Biochemist: What is the target, and where does the binder sit on it?

Structural biologist: It is an LpdD-like chaperone-like domain-containing protein from Eubacteriales, possibly just one domain of it. The binder, a nanobody, is modelled against a mostly helical site with some strand and loop residues.

Biochemist: The target's sequence is: MEKNMEGELAITKTITFSHVRGTITARAFRLDKGAVILVTGGTRTHVGAFSRAVPGQETMTIQFPGHRDGVISGHWAEEISRLLKEPVTVECGIHFDDLSGDEIQIILGLCGEMLESLCRCWNP

The starting nanobody is: QLQLVESGGGLVQAGGSMRLSCAASGTIEYPKMGWHRQAPGKQRELVAKIFVTSPSYDDSVKGRFTISRDNTKNTVYLQMNSLKVEDTAVYYCAAVPYLPDGRKYWGQGTQVTVSS

How should I read the results?

Structural biologist: The structures and the changes in binding are all computed predictions, not measurements. Numbering runs sequentially along each chain, with no antibody scheme. Every step makes substitutions in the best design so far and is compared with it.

Biochemist: Does the F51T variant retain less affinity for the target than the starting design?

Structural biologist: Yes, it is predicted to retain far less. The binder's Phe51, in CDR2, rests against target His75, Leu108 and Gly112. Threonine is probably too small to cover that patch, though the variant has no reliable pose to inspect. Phe51 stays.

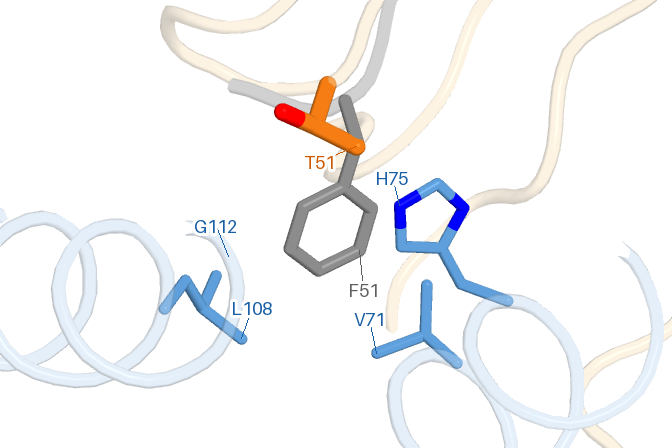
F51T overlaid on the earlier design's pose, with the old side chain gray, the new one orange, and target Val71, His75, Leu108 and Gly112 blue. Only one of the repeated predictions is pictured each time, with dashes for its possible hydrogen bonds; the description keeps to bonds found in a majority of the models.

Biochemist: If the binder carried G102Y, would its binding get stronger?

Structural biologist: Yes, predicted binding gets far stronger. Gly102 in CDR3 only grazes target Gln63, whereas tyrosine lies against Thr61, Gln63 and Gly70. Covering that surface seems to outweigh binder Lys32 losing contact with target His75. G102Y is carried forward.

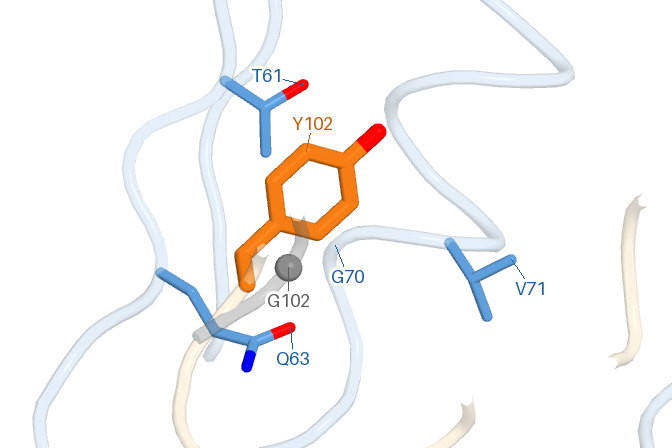
G102Y with target Thr61, Gln63, Gly70 and Val71.

Biochemist: Would you expect L99W with Y102L to destabilise the complex?

Structural biologist: Yes, I would expect it to be greatly destabilised. In CDR3, Trp99 leans on target Arg68 but lacks Leu99's backbone hydrogen bond to target Gln63, and binder Pro100 switches its own from Gln63 to Arg68. Leu102 still covers the tyrosine's patch, so a shifted loop may be responsible, but neither substitution is tested alone. Both are dropped.

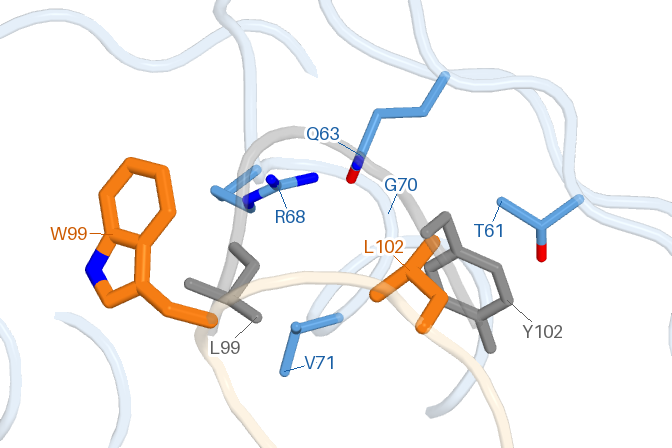
Y102L and L99W with target Thr61, Gln63, Arg68, Gly70 and Val71.

Biochemist: Does the S56Y variant retain less affinity than the best design so far?

Structural biologist: No, it retains about the same predicted affinity. Ser56 in CDR2 hydrogen-bonds to target Glu79 and Arg82. Tyrosine bonds to target His75 and Glu116 instead and packs against His75 and Glu79, apparently an even trade. Ser56 stays.

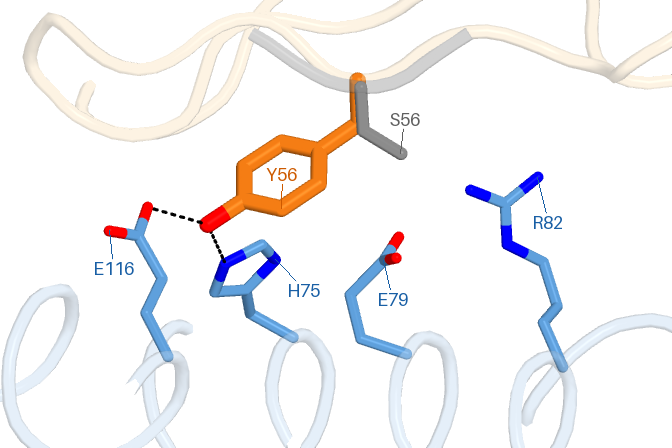
S56Y with target His75, Glu79, Arg82 and Glu116.

Biochemist: With K32L and Y102V, would binding get stronger?

Structural biologist: No, modelled binding stays about the same. In CDR1, Leu32 exchanges the lysine's salt bridge to target Glu78 for packing against His75. Binder Val102 still touches target Thr61, Gln63 and Gly70, so a ring may be unnecessary there, although the substitutions could offset each other. Neither is kept.

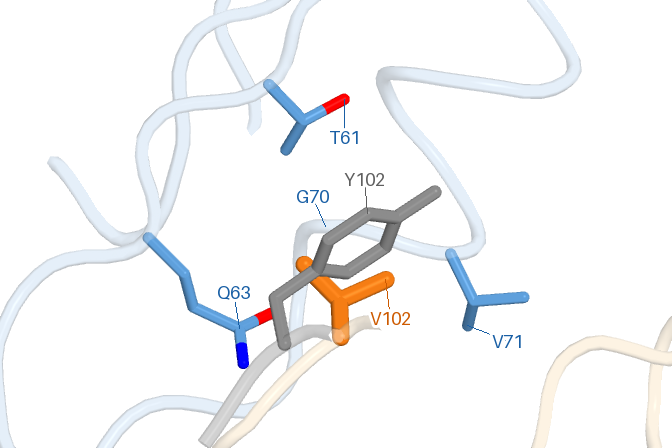
Y102V with target Thr61, Gln63, Gly70 and Val71.

Biochemist: Would you expect F51W with L99G to destabilise the complex?

Structural biologist: No, its predicted stability is much the same. Binder Trp51 covers target Val71, Ile72, His75 and Leu108 and hydrogen-bonds to the Leu108 backbone, suggesting that another large aromatic fits. Binder Gly99 keeps the backbone bond to target Gln63, which needs no side chain. Elsewhere, binder Glu29 and Ser56 lose hydrogen bonds. The pair is set aside.

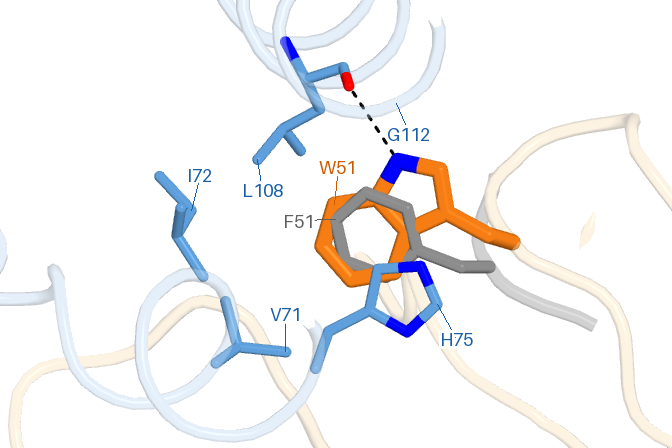
F51W with target Val71, Ile72, His75, Leu108 and Gly112.

Biochemist: Does the Y102S variant retain less affinity?

Structural biologist: Yes, it is predicted to retain less. Binder Ser102 hydrogen-bonds to target Gln63 and touches Gly70, but gives up the packing against Thr61 and Gln63. I infer that covering this surface is worth more than the added bond. Tyr102 stays.

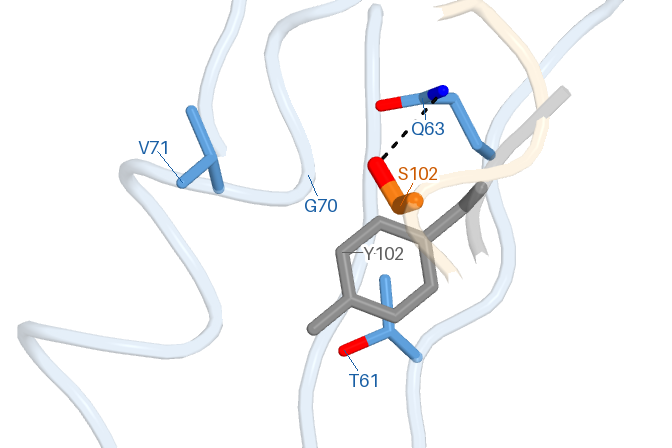
Y102S with target Thr61, Gln63, Gly70 and Val71.

Biochemist: If the binder carried K32M, would it bind more strongly?

Structural biologist: No, computed binding stays about level. Methionine packs against target His75 in place of the salt bridge to Glu78, while binder Lys104 picks up a bridge to that glutamate, which may compensate. Lys32 remains.

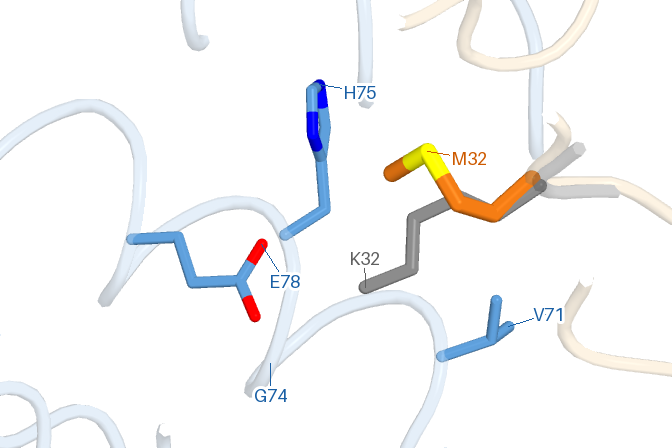
K32M with target Val71, Gly74, His75 and Glu78.

Biochemist: Would you expect V52K with Y102D to destabilise the complex?

Structural biologist: Yes, severely, according to the prediction. Val52 in CDR2 normally sits against target Leu108 and Gly109, and binder Tyr102 covers the patch around target Gly70. Burying charges against these uncharged surfaces is probably costly, but there is no trustworthy pose and the effects cannot be separated. Neither is kept.

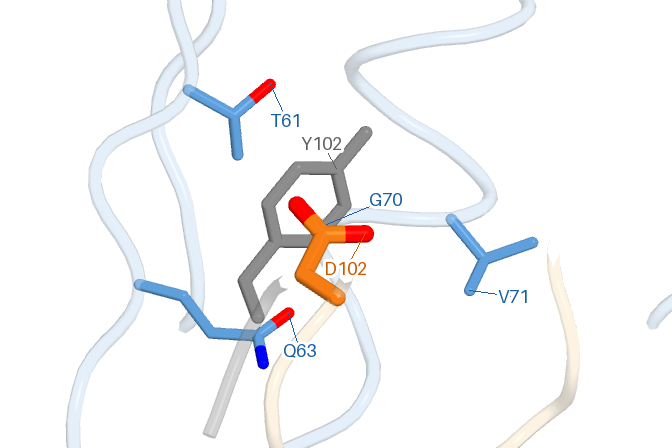
Y102D with target Thr61, Gln63, Gly70 and Val71.

Biochemist: Does the variant with K49N and L99S retain less affinity?

Structural biologist: No, it is predicted to hold more. In CDR2, Asn49 replaces the lysine's salt bridges to target Glu78 and Glu79 with a hydrogen bond to Glu79, while binder Ser99 keeps the backbone bond to target Gln63. Binder Lys32 regains target His75 and binder Phe51 reaches target Ile72, so the neighbours may settle better. Neither substitution can take sole credit, and both are carried forward.

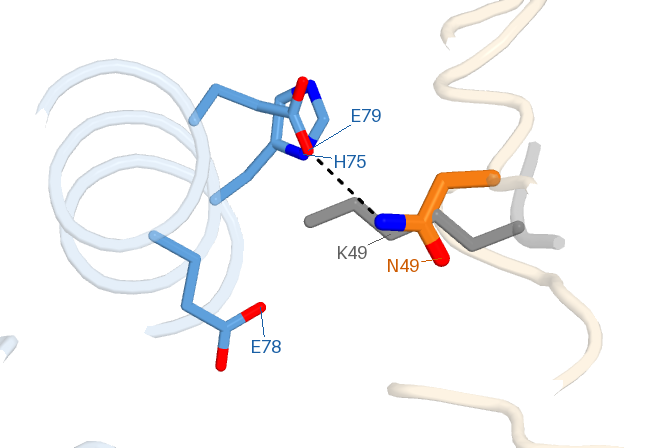
K49N with target His75, Glu78 and Glu79.

Biochemist: With E29I and K104R, would binding get stronger?

Structural biologist: No, it is expected to stay about the same. In CDR1, Ile29 loses the glutamate's hydrogen bond to target Gln105 and only brushes the surface. In CDR3, Arg104 bridges to target Glu78 just as lysine does. Neither is adopted.

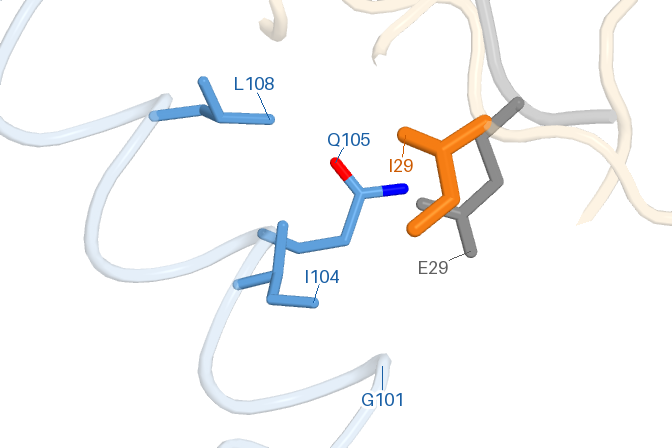
E29I with target Gly101, Ile104, Gln105 and Leu108.

Biochemist: Would you expect E29I alone to destabilise the complex?

Structural biologist: No, modelled stability hardly changes. The bond to target Gln105 goes again, as does the bridge from binder Lys104 to target Glu78, suggesting that neither is essential. Glu29 stays.

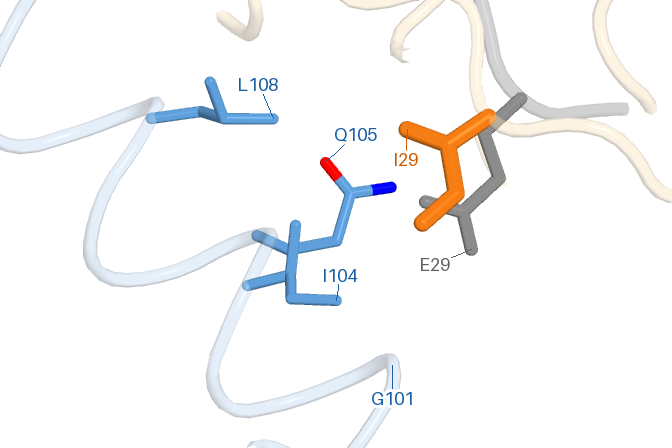
E29I with target Gly101, Ile104, Gln105 and Leu108.

Biochemist: Does the variant with S54Y and V96I retain less affinity?

Structural biologist: No, its predicted affinity is about the same. In CDR2, Tyr54 trades the serine's hydrogen bond to target Glu116 for packing along Gly109, Gly112, Glu113 and Glu116. In CDR3, Ile96 touches target Val71 as valine does. Binder Phe51 loses target Ile72, perhaps offsetting the added packing. Neither substitution is kept.

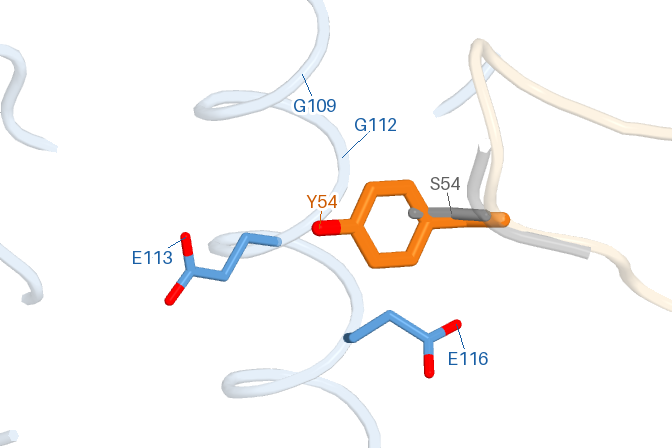
S54Y with target Gly109, Gly112, Glu113 and Glu116.

Biochemist: If the binder carried Y98N and Y102T, would binding get stronger?

Structural biologist: No, it is predicted to weaken instead. Tyr98 in CDR3 lies against target Arg68, Ile104 and Leu108, which asparagine scarcely reaches. Binder Thr102 touches the same residues as Tyr102, so the lost packing at position 98 is a plausible cause, though it is not isolated. Both tyrosines stay.

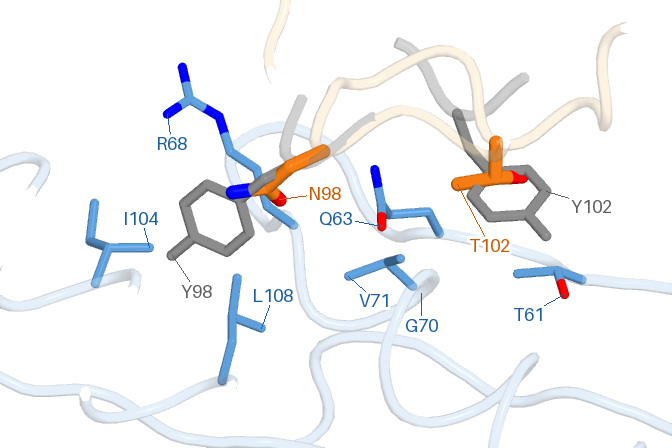
Y102T and Y98N with target Thr61, Gln63, Arg68, Gly70, Val71, Ile104 and Leu108.

Biochemist: Would you expect F51E to destabilise the complex?

Structural biologist: Yes, the predicted destabilisation is large. Binder Phe51 now covers target Val71, Ile72, His75, Leu108 and Gly112. The variant cannot be placed with confidence, but glutamate presumably both removes the ring's packing and brings a charge to a largely nonpolar patch. Phe51 stays.

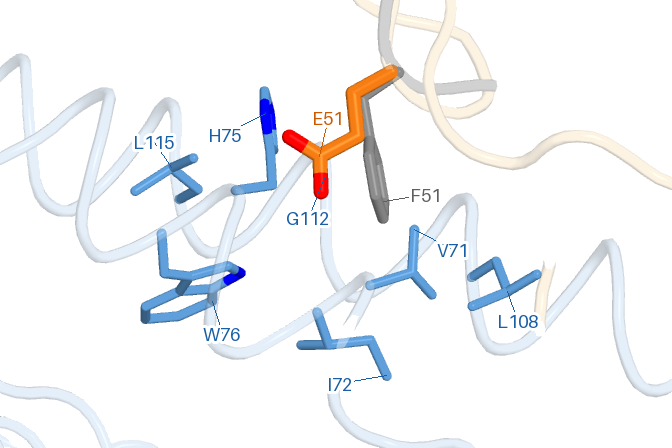
F51E overlaid on the earlier design's pose, with target Val71, Ile72, His75, Trp76, Leu108, Gly112 and Leu115.

Biochemist: Does the variant with K104R alone retain less affinity?

Structural biologist: No, it retains about the same computed affinity. Either positive side chain forms the salt bridge to target Glu78, so they appear interchangeable. Binder Lys104 remains.

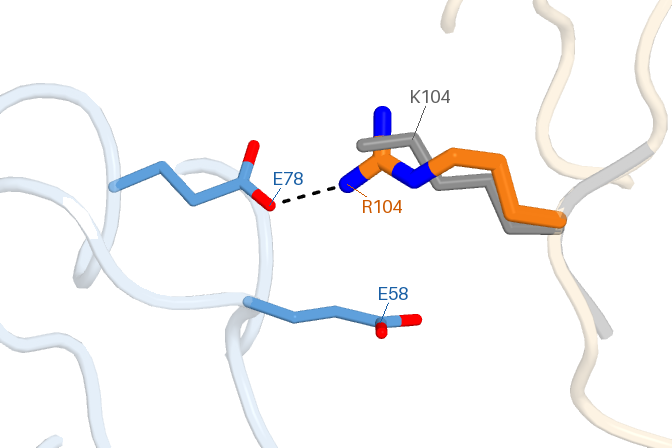
K104R with target Glu58 and Glu78.

Biochemist: With N49K and R103E, would binding get stronger?

Structural biologist: No, modelled binding weakens. Binder Lys49 recovers its bridges to target Glu78 and Glu79, but binder Lys32 loses target His75 and binder Phe51 loses target Ile72. This reversal with Ser99 still in the binder hints that asparagine suits position 49. However, R103E reverses a charge in CDR3 and could matter even though neither residue there steadily touches the target. Both are dropped.

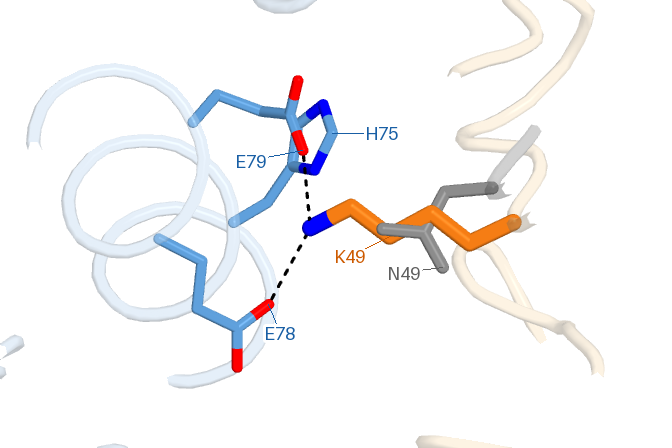
N49K with target His75, Glu78 and Glu79.

Biochemist: Which design is best overall?

Structural biologist: The one carrying K49N, L99S and G102Y. It is predicted to bind far better than the start, with a confidently modelled interface. Its sequence is: QLQLVESGGGLVQAGGSMRLSCAASGTIEYPKMGWHRQAPGKQRELVANIFVTSPSYDDSVKGRFTISRDNTKNTVYLQMNSLKVEDTAVYYCAAVPYSPDYRKYWGQGTQVTVSS

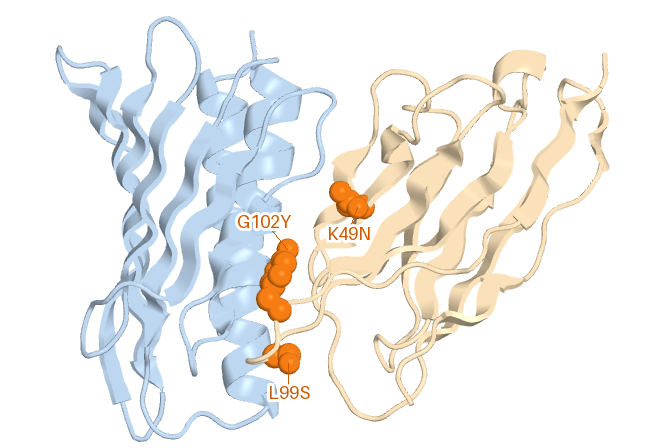
The whole final complex, with the target pale blue, the binder pale orange and the side chains that differ from the start as orange spheres.

Biochemist: So what does this target want from a binder?

Structural biologist: The predictions chiefly favor packing. Binder position 51 wants a large aromatic against the target's helical patch around Val71, His75 and Leu108. Position 102 wants a side chain that covers target Thr61, Gln63 and Gly70: tyrosine outperforms glycine and serine, and valine may serve. Paired substitutions suggest, less firmly, keeping the binder's nonpolar Val52, aromatic Tyr98 and neutral Asn49, along with the CDR3 backbone bonds to target Gln63.

Binder positions 29, 32, 54, 56, 96 and 104 accept the alternatives tried without predicted gain. The predictions favor avoiding small or charged residues at 51 and very small ones at 102 and, more tentatively, tryptophan at 99 and charges at 52 or 102.